Designing a minibinder against a phage-like protein from Bacilli

A tyrosine stood on a loop of the target, a phage-like protein from Bacilli, offering a binder both an aromatic ring to lean against and a hydroxyl for hydrogen bonds. The site also held lysines, arginines and a set of hydrophobic side chains on strands.

Target sequence: MNYKDRITLYYYSESRYNPETKRKEINKDNLGTFACNINSLTAENVRLEFGEITKDINVVRIPKVIGVNPTHALINSKQYKIVKVKHYQRTTSLFIKEVT

Starting binder, 88 residues: SAEDWLRSVLNNLVNVAKNFPADEPEDALDDFDSIIDILFPKASKRTKQKGRRVFRRMFRAYVGGDRRRFRRLQRELLRILRELFRQQ

Backbone model:
């Protein structure tokens, strides 16, 4: 397995409502950038065949213990929501979906 | 097509089996469980466990260098993925 890709992990949290924008403000805490392997499922095929539900998941493996529970990620300037984090003894797996 | 997507899922699981260290089989099974639970949330526990048993055998066949058994178990896993898909 190669770890040629890079992923930047974030923890997003809502802090307060901004009445001028009518939205809660988002804190985006950078948790670091990590070497990783990215294994993608084909999103286009899923959307054409399922009709109702998109099941495009990327599986990301980091060759170290990260000690954090991120909520979002950035890969090649694209934002992803982290669906699940698995913390193993020597590695970490992330299951992520692109934010559209 | 749905079949193309299911073969993509199989390929993802094959990569899990090939790429986890031989001494961490439970971590590979946990990744399997996570993938199956995310992709097939409505599938029965019985069918998921059937897939899990086949995946464990597939991992062991790869680690043991049994190429024929590894390929046969991939075909068996694909049949189970089709069953999981039908349960959605």
């Amino acid at each position: 397995m190669n770890y040629k890709d890079r992923i930047t992990l974030y923890y997003y949290s809502e802090s307060r409502y901004n009445p001028e924008t009518k939205r809660k403000e988002i804190n985006k805490d950078n948790l670091g950038t990590f070497a990783c392997n990215i294994n993608s499922l084909t999103a286009e095929n899923v959307r054409l065949e399922f009709g109702e539900i998109t099941k495009d998941i990327n599986v990301v493996r980091i060759p170290k213990v990260i000690g954090v529970n991120p909520t979002h990620a950035l890969i090649n300037s694209k934002q992803y929501k982290i669906v699940k984090v698995k913390h193993y003894q020597r590695t970490t797996s992330l299951f992520i979906k692109e934010v559209t | 097509s749905a079949e193309d997507w299911l073969r993509s899922v199989l390929n993802n699981l094959v990569n899990v089996a090939k790429n986890f260290p031989a001494d961490e089989p439970e971590d590979a099974l946990d990744d399997f469980d996570s993938i199956i639970d995310i992709l097939f949330p409505k599938a029965s526990k019985r069918t998921k466990q059937k897939g899990r048993r086949v995946f464990r055998r597939m991992f062991r066949a790869y680690v043991g260098g049994d190429r024929r058994r590894f390929r046969r178990l991939q075909r068996e896993l694909l049949r189970i993925l089709r069953e999981l898909f039908r349960q959605q």

The structures and effects on binding described here were computed, so they are informed estimates and not measurements.

The binder met the target mainly through its first two helices, the second lying against that tyrosine, Tyr88. Each trial made one change to the best design so far, and only predicted improvements were carried forward.

The first trial put tryptophan in place of binder Asp30, which lay on the second helix against target Lys86 and Tyr88. If this change was introduced, binding was predicted to weaken. The tryptophan kept Tyr88 but lost Lys86, and binder Phe20 and Asp31 each gave up contact they had made with Tyr88, though Asp31 only in part. A small acid probably suited the lysine's surroundings better.

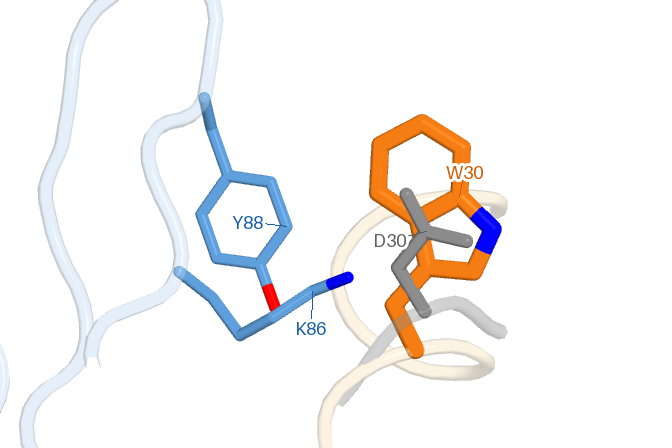
Tryptophan (orange) in place of binder Asp30 (gray), with target Lys86 and Tyr88 in blue. The close-ups each come from a single predicted structure, whose polar contacts are dashed; the discussion ignores those that don't recur across predictions.

Next came isoleucine in place of binder Asn12, a first-helix residue that hydrogen-bonded to target Asn39 and touched Leu41. For this variant, binding was expected to be stronger, and the change was kept. Isoleucine gave up the hydrogen bond but stayed against target Leu41, which binder Trp5 now reached too. A nonpolar neighbour for that leucine was apparently worth more than the bond.

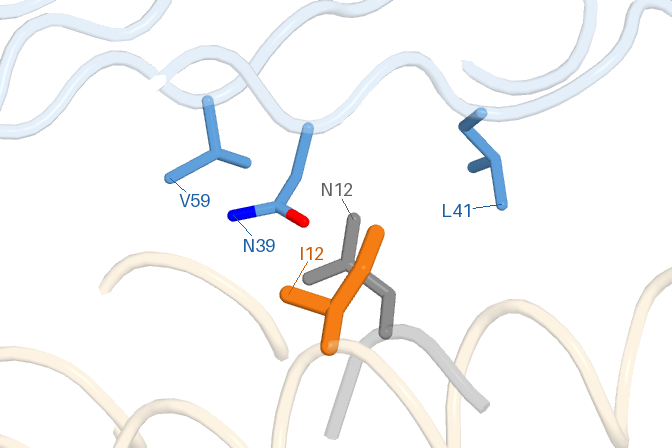
Isoleucine in place of binder Asn12, with target Asn39, Leu41 and Val59.

Glycine was tried in place of binder Asp31, which reached from the second helix to form a salt bridge with target Arg61 and hydrogen bonds with Tyr88 and Ser93. Modelled binding moved sharply downward. Glycine only grazed Tyr88. Losing the polar network was the likely cause, and glycine's flexibility may also have loosened the helix.

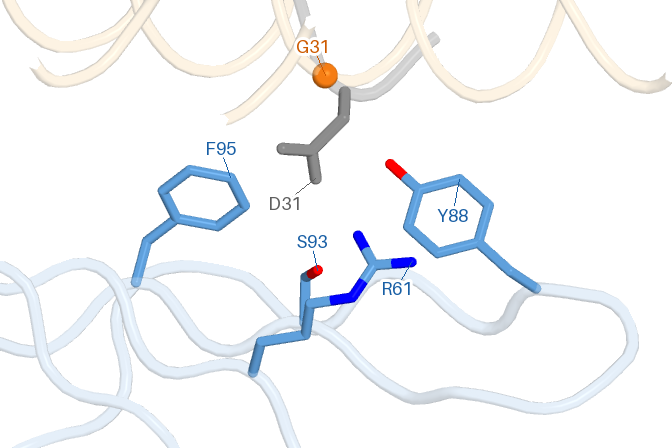
Glycine in place of binder Asp31, with target Arg61, Tyr88, Ser93 and Phe95.

Tryptophan went in place of binder Ala2, which brushed target Val46 from the start of the first helix. With this change, binding was predicted to stay about the same. The ring made fuller contact with Val46, but that seemed to count for little at the edge of the interface.

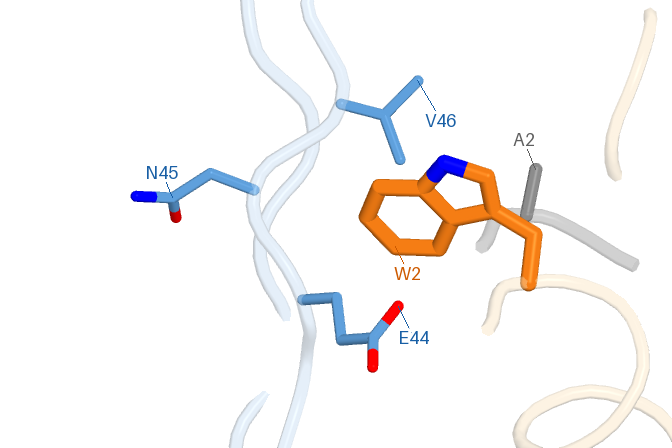
Tryptophan in place of binder Ala2, with target Glu44, Asn45 and Val46.

The next trial put tryptophan in place of binder Ile12, which rested on target Leu41. This variant was expected to bind more weakly than the best design so far. The ring reached target Asn39, Leu41 and Val59, but binder Trp5 left Leu41 and Glu44, and binder Asn15 lost its hydrogen bond to Asn39. So large a side chain probably crowded its neighbours.

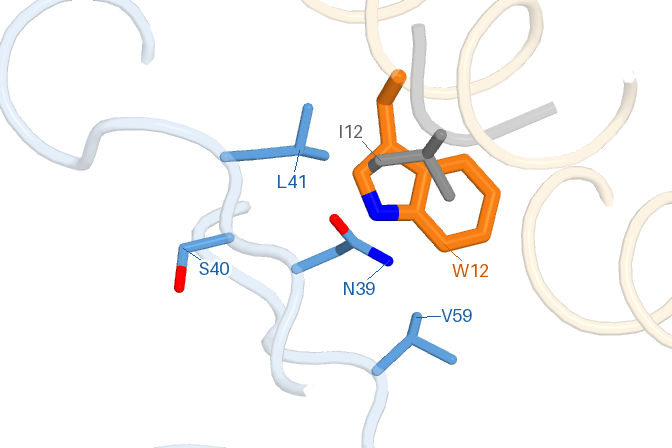
Tryptophan in place of binder Ile12, with target Asn39, Leu41 and Val59.

Asparagine was put in place of binder Trp5, whose ring extended from the first helix to target Leu41, Glu44 and Thr54. Per the model, binding moved downward. The binder shifted, the asparagine met target Leu48 and hydrogen-bonded to the backbone of Arg47, and binder Val9 came away from target Leu41. A hydrophobic side chain here likely helped seat the helix.

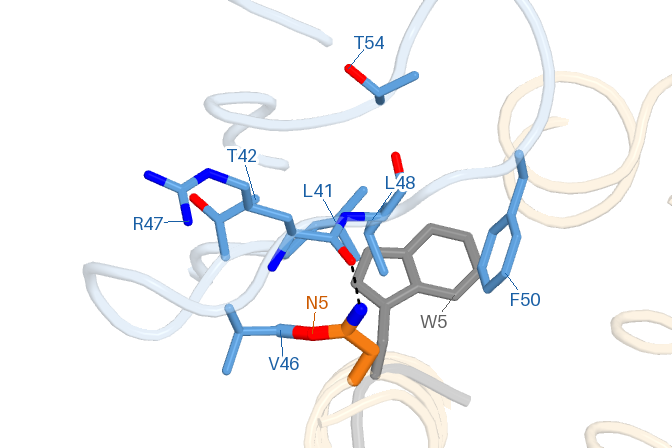
Asparagine in place of binder Trp5, with target Leu41, Arg47, Leu48 and Thr54.

Serine went in place of Gln88, the binder's C-terminal residue, which had no lasting contact with the target. If serine was introduced, predicted binding stayed much the same. It found no steady partner either, which presumably explained the indifference.

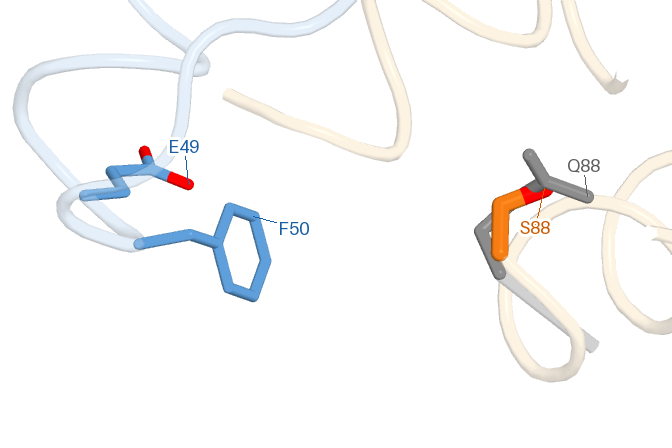
Serine in place of binder Gln88, with target Glu49 and Phe50.

Alanine was tried in place of binder Pro21, which leaned on target Arg90 from the loop between the first two helices. For this variant, the expectation was stronger binding, and the change was kept. Alanine only skimmed Arg90, while backbone hydrogen bonds formed between binder Asn19 and target Arg61, and between binder Asp27 and target Tyr88. Removing the rigid proline may have let the loop settle, but other polar links were lost, so the contacts gave no clear explanation.

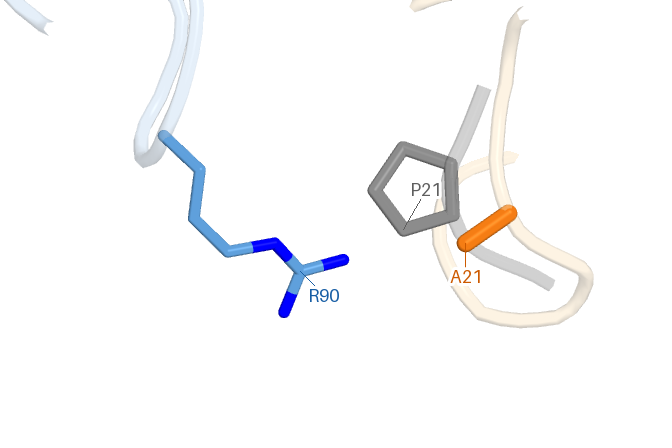
Alanine in place of binder Pro21, with target Arg90.

Serine was put in place of binder Ile38, a second-helix residue nestled among target Ile57, Val83 and Phe95. Computed binding fell relative to the best design so far. Serine made only glancing contact with target Lys55 and Ile57, and was probably too small and polar to cover this hydrophobic patch.

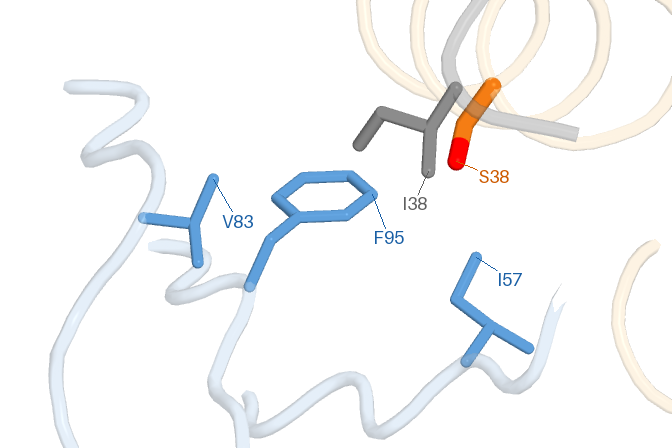
Serine in place of binder Ile38, with target Ile57, Val83 and Phe95.

Valine then went in place of binder Ile38, over the same patch. With this change, binding was predicted to weaken greatly. Valine held target Ile57 but lost Val83 and Phe95, suggesting that reach mattered and hydrophobic character alone was not enough. The contacts did not explain why the drop exceeded serine's.

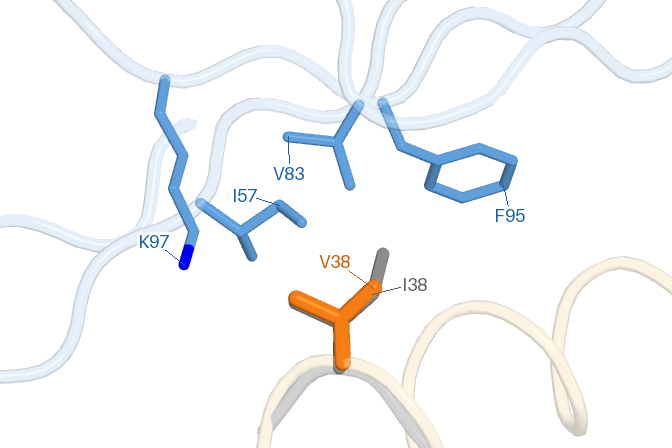
Valine in place of binder Ile38, with target Ile57, Val83 and Phe95.

Another trial put alanine in place of binder Pro41, a loop residue lightly touching target Lys55. This variant's expected binding was on par with the best design so far. Alanine touched the lysine just as lightly, so the proline ring seemed dispensable.

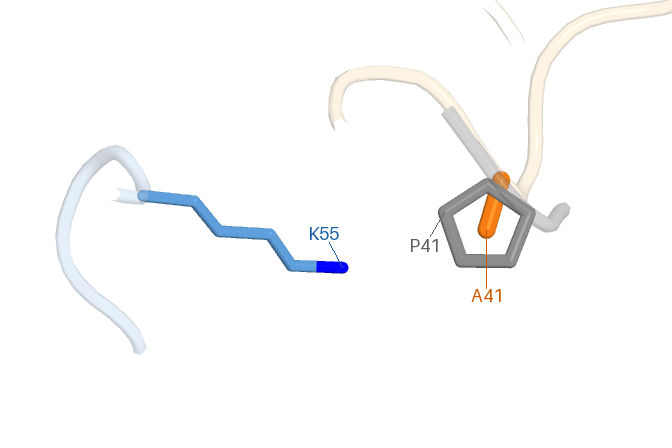
Alanine in place of binder Pro41, with target Lys55.

Tryptophan was tried again in place of binder Asp30, which now formed a salt bridge with target Lys86 besides lying against it and Tyr88. In the model, binding moved downward. The ring touched both residues but could not replace the salt bridge, which pointed again to the value of the negative charge.

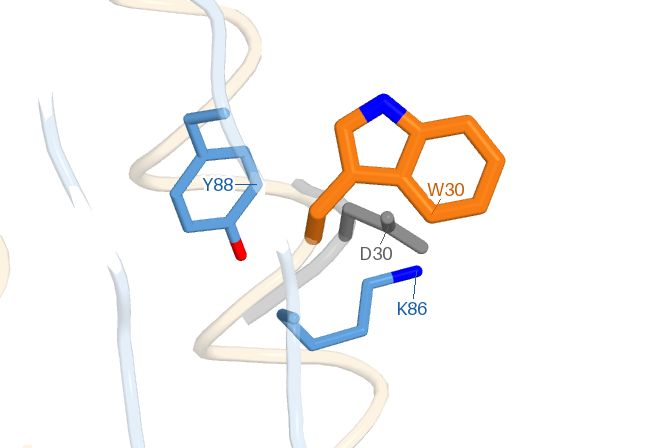
Tryptophan in place of binder Asp30, with target Lys86 and Tyr88.

Leucine went in place of binder Asn19, at the end of the first helix, which touched target Met1 and Arg61 and had a backbone hydrogen bond with the latter. If leucine was introduced, binding was predicted to hold about level. It kept its links to Arg61 and traded Met1 for target Asn2 and Asn37, while binder Asp23 and Glu24 lost their salt bridges to target Arg90. Gains and losses may have cancelled.

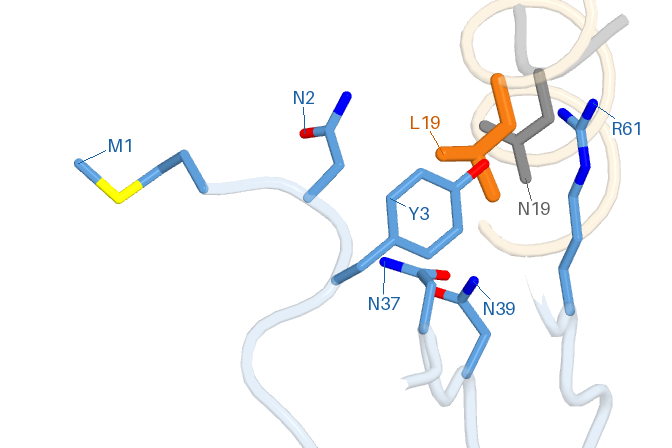
Leucine in place of binder Asn19, with target Met1, Asn2, Asn37 and Arg61.

Threonine was put in place of binder Ser1, whose backbone hydrogen-bonded to that of target Asn45. For this variant, expected binding roughly matched the best design so far. Threonine lost the bond and merely brushed target Val46, suggesting that this tip of the chain contributed little.

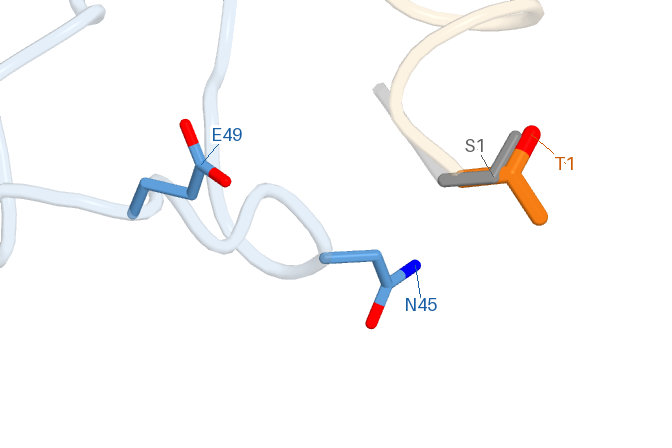
Threonine in place of binder Ser1, with target Asn45 and Glu49.

Proline was tried in place of binder Asp30, still paired with target Lys86 and resting on Tyr88. Modelled binding declined. Proline touched both but made no salt bridge, and the binder's salt bridges to target Arg90 also disappeared. The missing charge was a likely cause, perhaps compounded by proline's tendency to distort a helix.

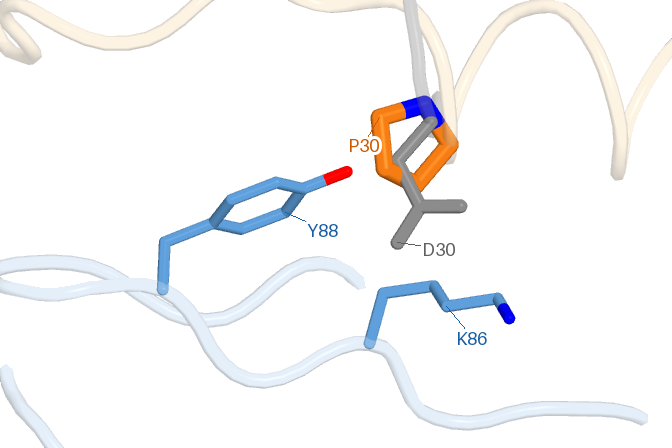
Proline in place of binder Asp30, with target Lys86 and Tyr88.

Leucine went in place of binder Trp5, which at this stage lay against target Leu41 and Val46. With this change, binding was predicted to stay about the same. Leucine kept both contacts. Set beside the asparagine trial, this suggested that the position needed a sizeable hydrophobic group, though not necessarily a ring.

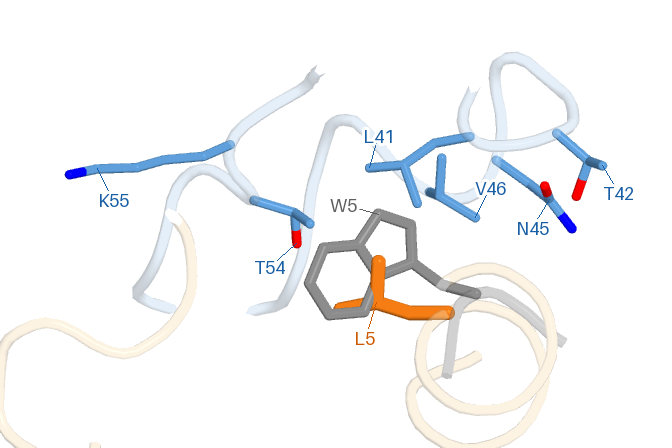
Leucine in place of binder Trp5, with target Leu41, Val46 and Thr54.

Serine was put in place of binder Asn19, the neighbour of target Met1 and Arg61. This variant was expected to bind more strongly, and the change was kept. Serine preserved the old contacts and added a side-chain hydrogen bond to Arg61, while binder Ile12 reached target Asn39 and binder Val16 reached target Val59. Its short, hydroxyl-bearing side chain probably suited the arginine better than asparagine or leucine did.

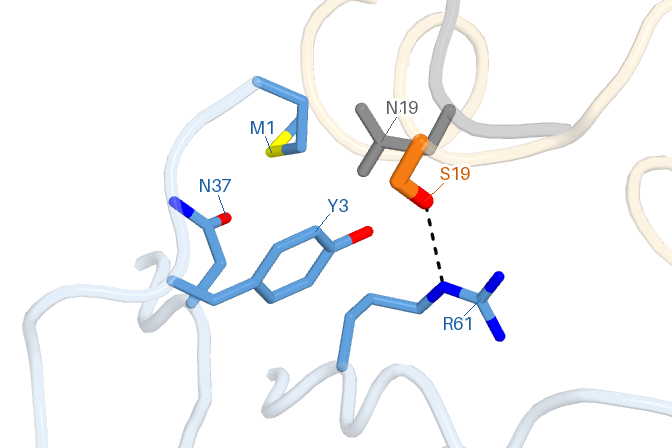
Serine in place of binder Asn19, with target Met1, Tyr3, Asn37 and Arg61.

The best design overall carried Ile12, Ser19 and Ala21. It was predicted to bind far better than the starting design, and its interface was modelled with confidence.

Final sequence: SAEDWLRSVLNILVNVAKSFAADEPEDALDDFDSIIDILFPKASKRTKQKGRRVFRRMFRAYVGGDRRRFRRLQRELLRILRELFRQQ

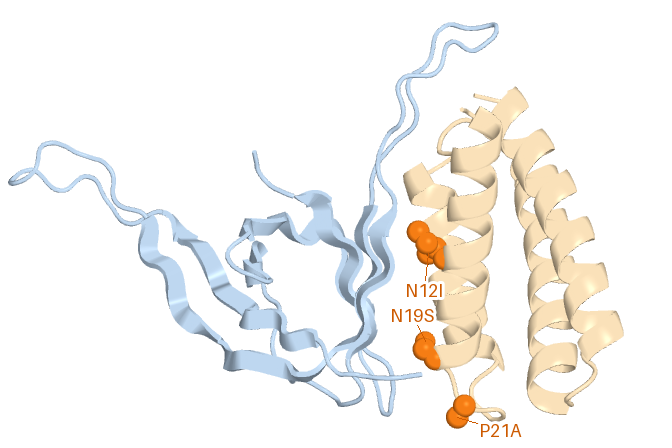
The whole final complex, with the target in pale blue, the binder in pale orange and the side chains that differ from the start as orange spheres.

The predictions favored a second helix with both acidic and hydrophobic anchors. Binder Asp31 supplied hydrogen bonds to target Tyr88 and Ser93, binder Asp30 answered the charge of target Lys86, and binder Ile38 was long enough to cover target Ile57 and Phe95. On the first helix, they favored hydrophobic side chains around target Leu41, with tryptophan or leucine at binder position 5 and isoleucine at 12. They also preferred serine at 19, facing target Arg61, and alanine over proline at 21 in the following loop.

Changes at the binder's ends and at its Pro41 made little predicted difference. What the predictions argued against was replacing the acids at binder positions 30 and 31, shortening the side chain at 38, placing a small polar residue at 5, or forcing a bulky ring into 12.